# Antibody design against a Solirubrobacter DUF2188 domain-containing protein

Target sequence: MTSAAPLHVIPHRLGTWHVQREGEEEPLSEHGSETEAELAATRDAGGADVFVHDRYERVHIAGCADE

Starting antibody Fv, numbered sequentially along each chain: VH: EVQLVESGGGLVQPGGSLRLSCAASGFTSSYQEWHWVRQAPGKGLEWVAEFESFFNHIYYADSVKGRFTISADTSKNTAYLQMNSLRAEDTAVYYCARINVGGLLSLSESHLAYWGQGTLVTVSS VL: DIQMTQSPSSLSASVGDRVTITCRASQSIYSALAWYQQKPGKAPKLLIYSASTLQSGVPSRFSGSRSGTDFTLTISSLQPEDFATYYCQQGFGDTFTFGQGTKVEIK

The predicted pose of the binder on its target:
């Protein structure tokens, strides 16, 4: 499977953050901050978009998957 | 068809020990989050413990810390609650519960989508 | 621990009534609140999660809302099968605190 599906940076309880690929049932990783999760997601995106969720269900797109 | 079946309840004296089991079927994800919730006769629900096996998180209610241990055996798809130093106030129906895994929003909070039928623990002299 | 204060502790209503049950969290839990229904002798059943998202298979007469740390479960038109005890539960913290419950009786 290509890594073209978007990645999501999702707040988790207790102040942690998950990175999850859209369509997958399991998270890829857990991080102690949004910043760390976003960096990990951007590295793993493979050109796909990275969507960042906040705790009030708002979503924005992280920086492009440029290098 | 998801199913959770608790077992191991019974009558035990104060200071005694008991081990509860929760056998699960119909779950396919390796992200597993197990909960025990108890309900004393005629009372409300009280959360007891959580084991999340993917990132290995374990939490306990203050009322049971140091006395109860939650664990799981993934090869048997079974969770356990080891209860030591039991007290009369531990008398309750003990439910096993699990979260629903399959959507993005399931990762922002824990909500207990699946419940067993419960097993009764009675702590009495 | 995050405390959940649920009210009322009990209520009586007629079939067709609008019923409102509230929970207040002792601190921000964002939208991490679930509502459960429990009938005598049965396990609890999830109704609503994430404050306002209806669980699959739950009738649309059930709804949830949030205003800050105040959460509301509404039954728009009470049916005889809605006789039960209702619990809120926060899923944000390292403990999963339940409210004390609200017993709904049908007149």
């Amino acid at each position: 499977m290509t890594s073209a599906a978007p990645l999501h940076v999702i707040p988790h309880r207790l102040g942690t953050w998950h990175v999850q690929r859209e369509g997958e049932e399991e998270p890829l990783s857990e991080h102690g901050s949004e910043t760390e999760a976003e960096l990990a997601a951007t590295r793993d995106a493979g050109g796909a978009d990275v969507f960042v969720h906040d705790r009030y269900e708002r979503v924005h797109i992280a920086g492009c998957a440029d290098e | 068809e998801v199913q959770l079946v608790e077992s191991g309840g019974g009558l035990v004296q104060p200071g005694g020990s008991l081990r509860l089991s929760c056998a699960a079927s119909g779950f396919t994800s390796s992200y597993q989050e197990w909960h025990w919730v108890r309900q004393a006769p005629g009372k409300g629900l009280e959360w007891v413990a959580e084991f999340e096996s993917f990132f290995n998180h374990i939490y306990y209610a203050d009322s049971v810390k140091g006395r109860f241990t939650i664990s799981a055996d993934t090869s048997k798809n079974t969770a356990y609650l080891q209860m030591n130093s039991l007290r009369a106030e531990d008398t309750a129906v003990y439910y096993c519960a699990r979260i629903n895994v399959g959507g993005l929003l399931s990762l922002s909070e824990s909500h207990l989508a699946y419940w067993g039928q419960g097993t009764l623990v009675t702590v009495s002299s | 621990d995050i405390q959940m204060t649920q009210s009322p502790s009990s209520l009586s209503a007629s079939v067709g009534d609008r019923v409102t049950i509230t929970c207040r969290a002792s601190q921000s839990i964002y939208s991490a609140l679930a509502w459960y229904q429990q009938k005598p002798g049965k396990a609890p059943k999830l109704l609503i999660y994430s404050a306002s998202t209806l669980q699959s298979g739950v009738p649309s007469r059930f709804s949830g809302s949030r205003s800050g740390t105040d959460f509301t479960l509404t039954i728009s038109s009470l049916q005889p099968e809605d006789f039960a005890t209702y619990y809120c539960q926060q899923g944000f913290g390292d403990t999963f605190t339940f409210g004390q419950g609200t017993k709904v009786e049908i007149k």

All structures and binding effects here come from computational prediction, so they are presumably reasonable estimates, but none was measured.

## VH Tyr59 to Lys

VH Tyr59, in CDR-H2, rested against target Leu14. With Lys there, predicted binding was essentially unchanged, and the starting design remained the parent. Lys only grazed Leu14, but VH His57 now reached that residue, perhaps making the ring dispensable.

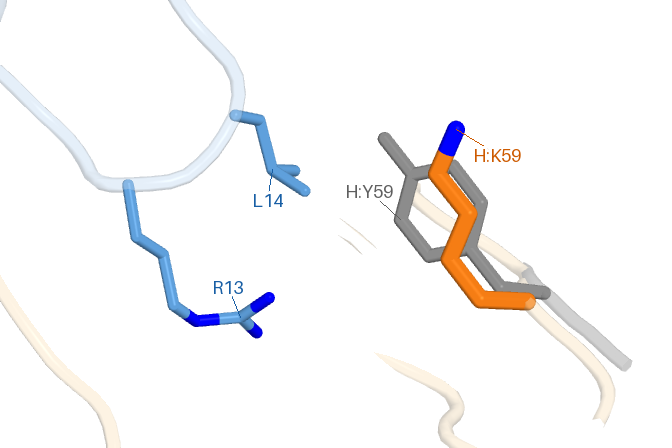
VH Tyr59 to Lys near target Arg13 and Leu14, with the old side chain gray, the new one orange and target residues blue. Here and below, any dashes link polar atoms that lie close in one sampled model; the discussion ignores those that don't recur across predictions.

## VH Phe55 to Leu and VL Ser31 to Tyr

VH Phe55, in CDR-H2, lay across target His18, Pro27, Ser29 and Glu30, while VL Ser31, in CDR-L1, brushed target Arg55. The candidate suffered a large predicted loss. It could not be placed reliably on the target, so no contacts explain the result, though Leu plausibly covers less surface than a flat ring.

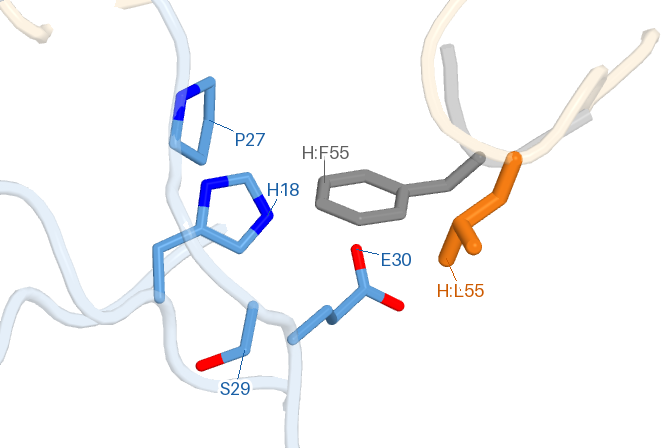
VH Phe55 to Leu beside target His18, Pro27, Ser29 and Glu30.

## VH Ser29 to Gly and VH Tyr31 to Gly

In CDR-H1, VH Ser29 hydrogen-bonded to target Glu26, and VH Tyr31 leaned on target Pro27. The predicted effect was negative. Neither glycine kept those contacts, and the pair may also have loosened the loop.

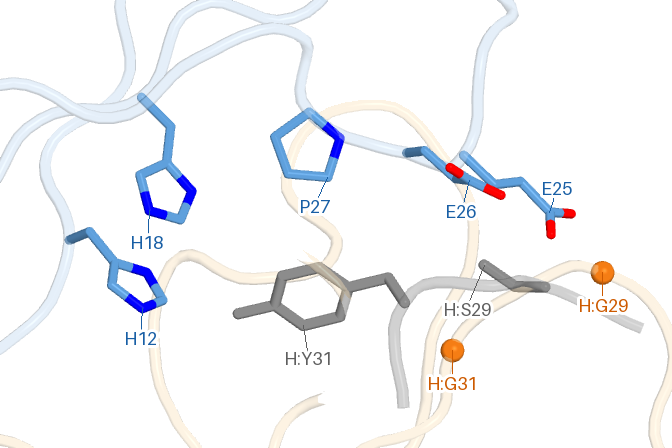
VH Ser29 to Gly and Tyr31 to Gly near target Glu25, Glu26 and Pro27.

## VH Ser108 to Phe

VH Ser108, in CDR-H3, skimmed target residues Ile10 through Arg13. Replacing it made little predicted difference, and the parent stayed. Phe settled against target Pro11 and Arg55, but VH Leu107 and VL Phe92 lost backbone hydrogen bonds to the target, possibly cancelling the benefit.

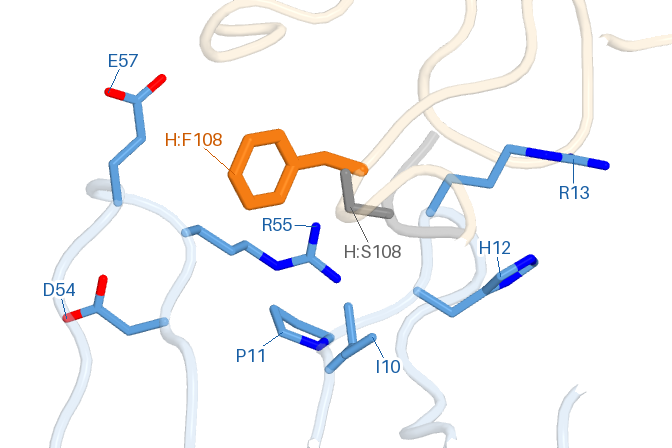
VH Ser108 to Phe near target Pro11 and Arg55.

## VH Ser30 to Gly and VH Ser108 to Tyr

VH Ser30, in CDR-H1, hydrogen-bonded to target Glu26 through both backbone and side chain; VH Ser108 made only glancing contacts. The predicted effect was neutral, and neither replacement was kept. Gly retained the backbone bond, and Tyr met target Pro11, Arg55 and Glu57. A ring apparently fitted here without offering a clear advantage.

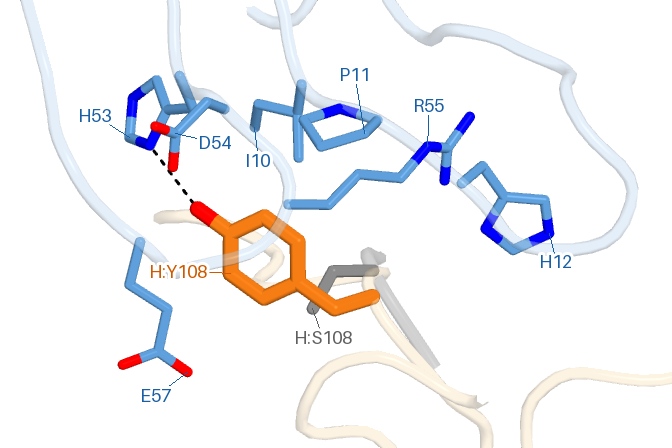
VH Ser108 to Tyr near target Pro11, Arg55 and Glu57.

## VL Ser31 to Asn and VL Gly91 to Ser

VL Ser31 brushed target Arg55, and VL Gly91, in CDR-L3, brushed target Arg13. A predicted gain made this candidate the parent. Both new residues remained peripheral, but the backbones of VH Gly103 and Leu105 now hydrogen-bonded to target Gln20. The benefit may have come indirectly, through the seating of CDR-H3.

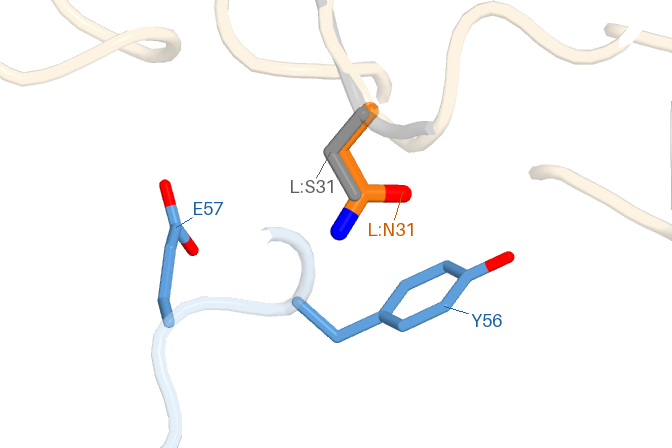
VL Ser31 to Asn near target Tyr56 and Glu57.

## VH Phe55 to Leu and VH Leu104 to Asp

VH Phe55 covered its patch around target His18, and VH Leu104, in CDR-H3, nestled against target His8, Ile10 and Gln20. The predicted effect was strongly negative, with no trustworthy pose. Burying a carboxylate beside Ile10 would probably be costly, but removing the Phe ring could also account for the loss.

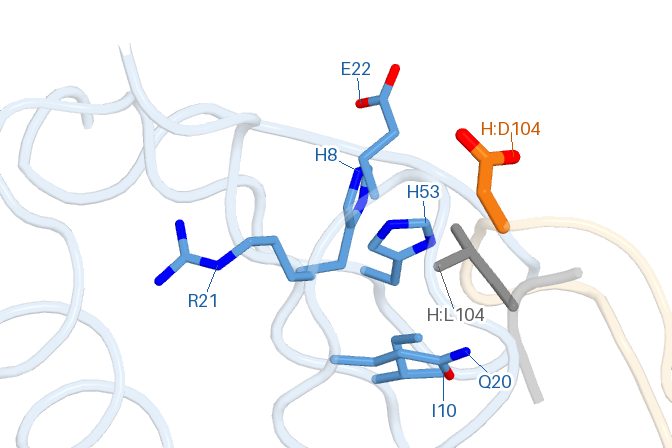
VH Leu104 to Asp, laid onto the parent's pose, near target His8, Ile10 and Gln20.

## VH Phe55 to Leu and VH Val101 to Arg

The VH Phe55 replacement was now paired with one at VH Val101, a CDR-H3 residue touching target Glu25. Again there was a large predicted loss. Leu reached only target Glu30, while Arg bonded to the backbone of Glu25 without forming a salt bridge. All three candidates with this Leu fared badly, suggesting that the ring matters, although it was never replaced alone.

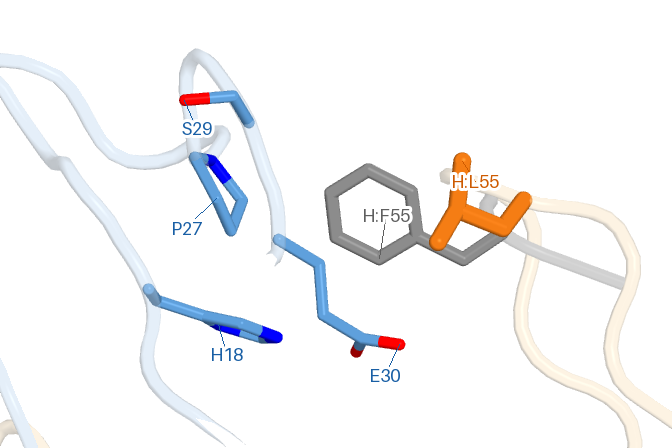
VH Phe55 to Leu against target His18, Pro27, Ser29 and Glu30.

## VH Glu33 to Pro and VL Ser91 to Gly

VH Glu33, in CDR-H1, formed a salt bridge with target Arg13, which VL Ser91 only grazed. The result was a predicted loss. Pro made no lasting target contact, and the restored Gly stayed peripheral. Either losing the charge pair or undoing part of the earlier gain could be responsible.

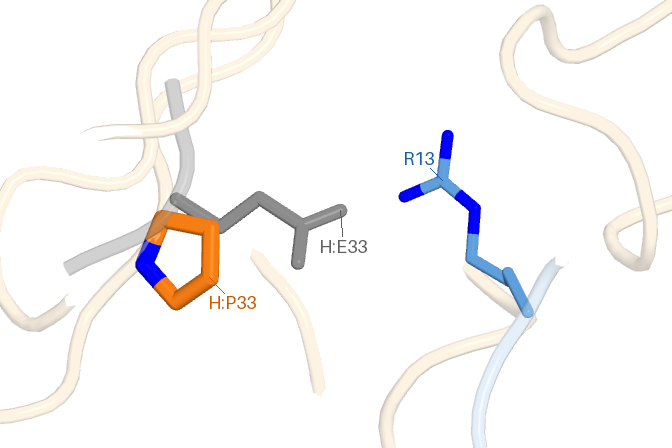
VH Glu33 to Pro beside target Arg13.

## VH Ser29 to Ile and VH Phe54 to Leu

In this parent, VH Ser29 touched target Glu25, and VH Phe54, in CDR-H2, lay on target Glu26 and Pro27. The predicted effect was negative. Ile kept the Glu25 contact, but Leu reached only Pro27, and VH Ser30 and Tyr31 each lost a contact with this target loop. Leu may have supported the loop less well than a ring.

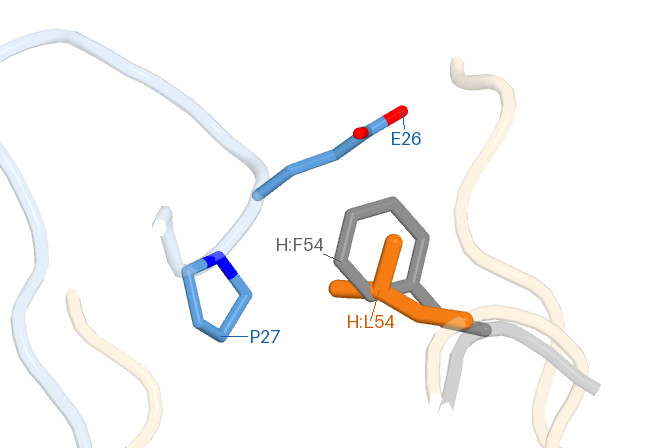
VH Phe54 to Leu beside target Glu26 and Pro27.

## VL Tyr30 to Asp and VL Thr95 to Trp

VL Tyr30, in CDR-L1, rested on target Arg55 and Tyr56; VL Thr95, in CDR-L3, was just within reach of target Arg13. A large predicted loss followed. Asp kept only Arg55, and Trp found no stable target partner. The lost Tyr56 contact may have mattered, or bulky Trp may have disturbed its loop.

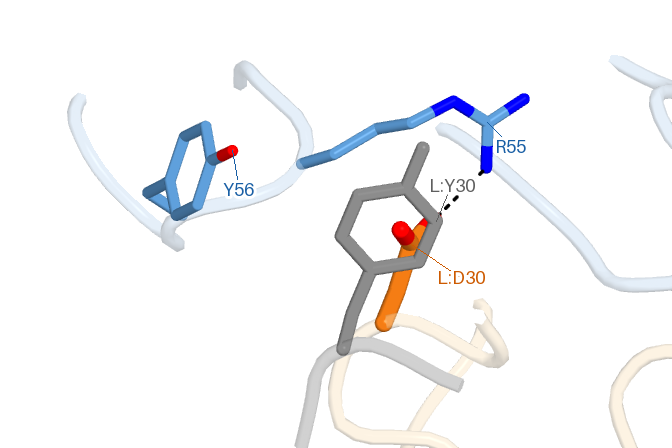
VL Tyr30 to Asp beside target Arg55 and Tyr56.

## VH Ser30 to Lys and VH Ser106 to Thr

VH Ser30 hydrogen-bonded to target Glu26, and VH Ser106, in CDR-H3, lightly touched target Ile10 and Pro11. The predicted effect was positive, and both replacements entered the parent. Lys kept the backbone bond and lay along Glu26, while Thr packed against Ile10. A positive charge plausibly suits that acidic loop, and an extra methyl suits Ile10, but their contributions were not separated.

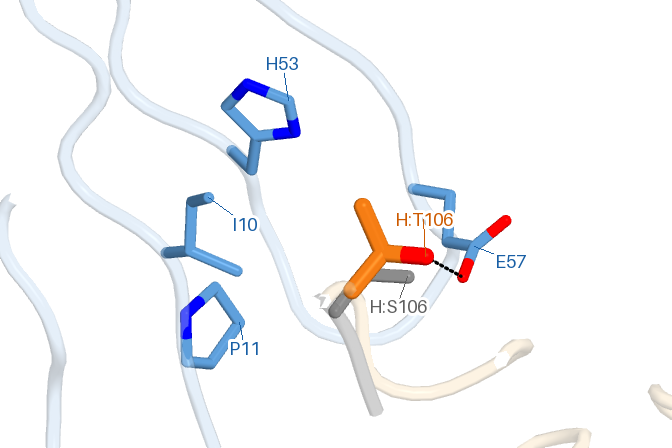
VH Ser106 to Thr near target Ile10 and Pro11.

## VH Tyr31 to Leu and VH Phe54 to Asp

VH Tyr31 contacted target His18 and Pro27, and VH Phe54 covered target Glu26 and Pro27. This pair brought a large predicted loss. Leu made only faint contacts, and Asp put a negative charge close to Glu26. Repulsion probably compounded the removal of two rings from Pro27.

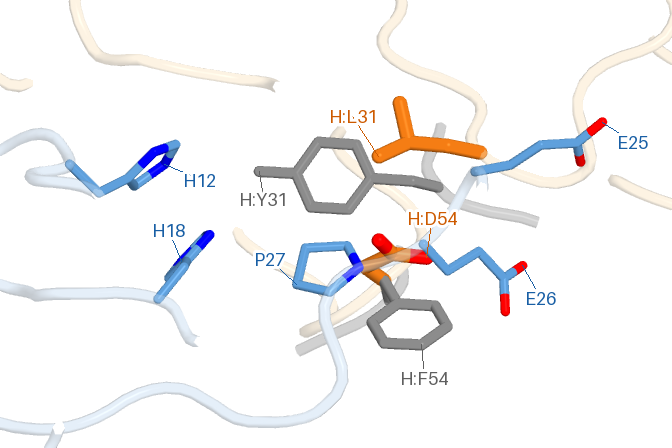
VH Tyr31 to Leu and Phe54 to Asp near target His18, Glu26 and Pro27.

## VH Tyr59 to Met and VL Tyr30 to Thr

VH Tyr59 now only skimmed target Arg13, while VL Tyr30 still lay on target Arg55 and Tyr56. Predicted binding held about level, leaving the parent in place. Met reached target Leu14, and Thr kept Tyr56 while hydrogen-bonding to target Glu57. A small polar residue could apparently stand in for the VL ring in this pairing.

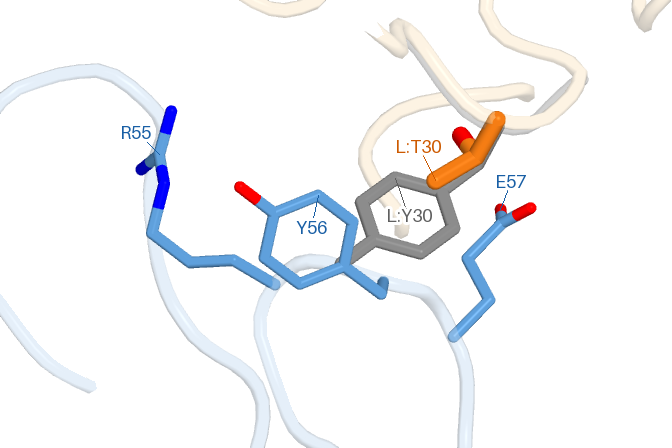
VL Tyr30 to Thr near target Arg55, Tyr56 and Glu57, with the parent laid onto the new pose.

## VH Tyr59 to Lys and VH Ser110 to Tyr

VH Tyr59 and the CDR-H3 residue VH Ser110 both sat at the fringe of target Arg13. The candidate gave a predicted gain and became the parent. Lys touched target Leu14, and the new Tyr packed against target His12 and Arg13, whose flat side-chain groups suit an aromatic partner. Lys alone had been neutral, which points toward Tyr, although that comparison used an earlier parent.

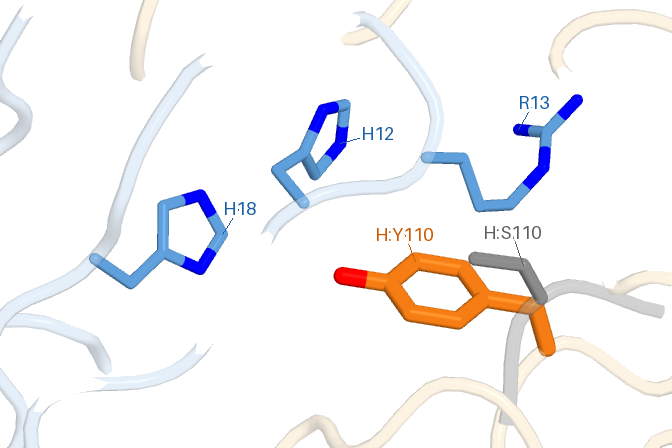
VH Ser110 to Tyr near target His12, Arg13 and His18.

## VL Ala32 to Val

VL Ala32, in CDR-L1, had no persistent contact with the target. Its replacement produced a predicted gain and was carried forward. Val did not reach the target either, but VH Leu107 gained target Pro11 and His12, and VH Phe54 regained target Glu26, while some other contacts lapsed. Val may have steadied neighboring loops, though the contacts do not establish this.

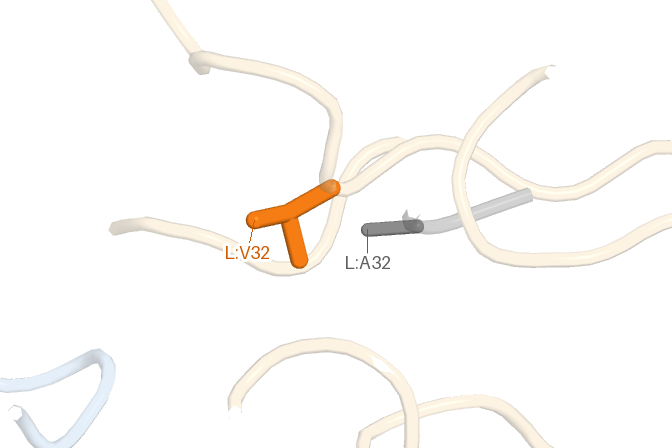
VL Ala32 to Val, with no target residue close enough to be drawn.

## VH Leu104 to Gly and VL Tyr30 to Arg

VH Leu104 sat against target His8, Ile10 and Gln20, and VL Tyr30 against target Arg55 and Tyr56. The predicted effect was strongly negative. Gly made backbone hydrogen bonds to target Gln20 and Glu24 but left Ile10, and Arg touched only target Glu57. The new polar bonds probably could not repay the packing lost at both sites.

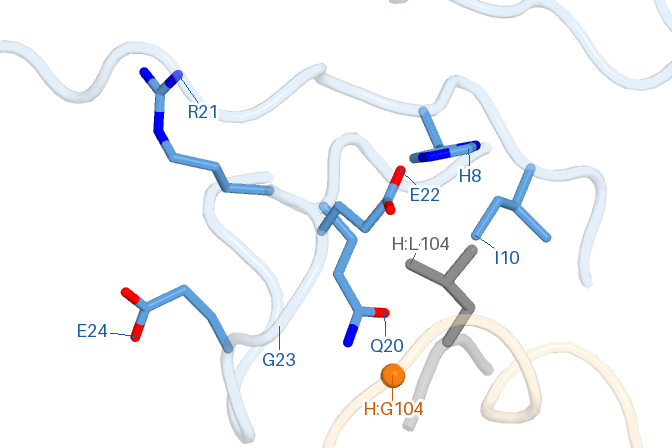
VH Leu104 to Gly near target His8, Ile10, Gln20 and Glu24.

## What the predictions favor for this target

The best design was the candidate that introduced VL Val32: VH: EVQLVESGGGLVQPGGSLRLSCAASGFTSKYQEWHWVRQAPGKGLEWVAEFESFFNHIKYADSVKGRFTISADTSKNTAYLQMNSLRAEDTAVYYCARINVGGLLTLSEYHLAYWGQGTLVTVSS VL: DIQMTQSPSSLSASVGDRVTITCRASQSIYNVLAWYQQKPGKAPKLLIYSASTLQSGVPSRFSGSRSGTDFTLTISSLQPEDFATYYCQQSFGDTFTFGQGTKVEIK

It carried VH Lys30, Lys59, Thr106 and Tyr110, with VL Asn31, Val32 and Ser91. Its modelled interface was confident, and its predicted gain over the start was large.

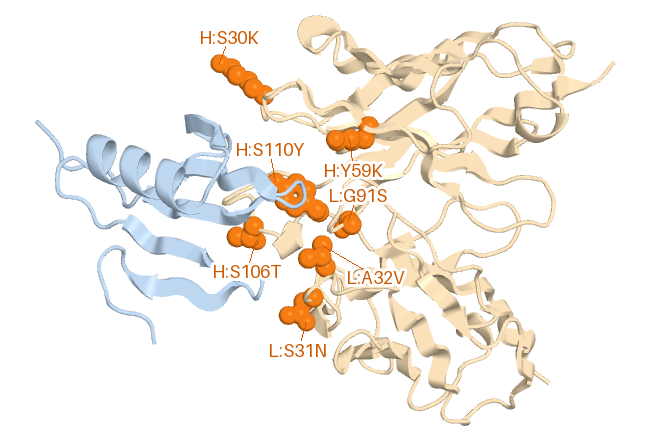
The final complex, with the target pale blue, the binder pale orange and side chains differing from the start as orange spheres.

The predictions favor aromatic rings at VH 31, 54 and 55, around target Pro27 and His18. Beside the target's acidic Glu25 and Glu26, they favor hydrogen-bonding or basic residues, such as VH Ser29 and Lys30. In CDR-H3, they favor Leu at VH 104 against target Ile10, Leu at VH 107 along target Pro11 to Arg13, and backbone hydrogen bonds to target Gln20.

Target Arg13 appears to want both an acidic partner, VH Glu50 in the final model, and aromatic neighbors such as VH Tyr110 and VL Phe96. At VL 30, Tyr or Thr kept contact with target Tyr56. VH 59 and 108 seem tolerant, and small VL replacements just outside the interface are worth exploring.

The predictions argue against shrinking the rings around target Pro27, placing an acid beside target Glu26, stripping the hydrophobic side chain from VH 104, or putting a charge at VL 30. Each of these warnings rests on paired replacements, so the blame on any single residue remains an inference.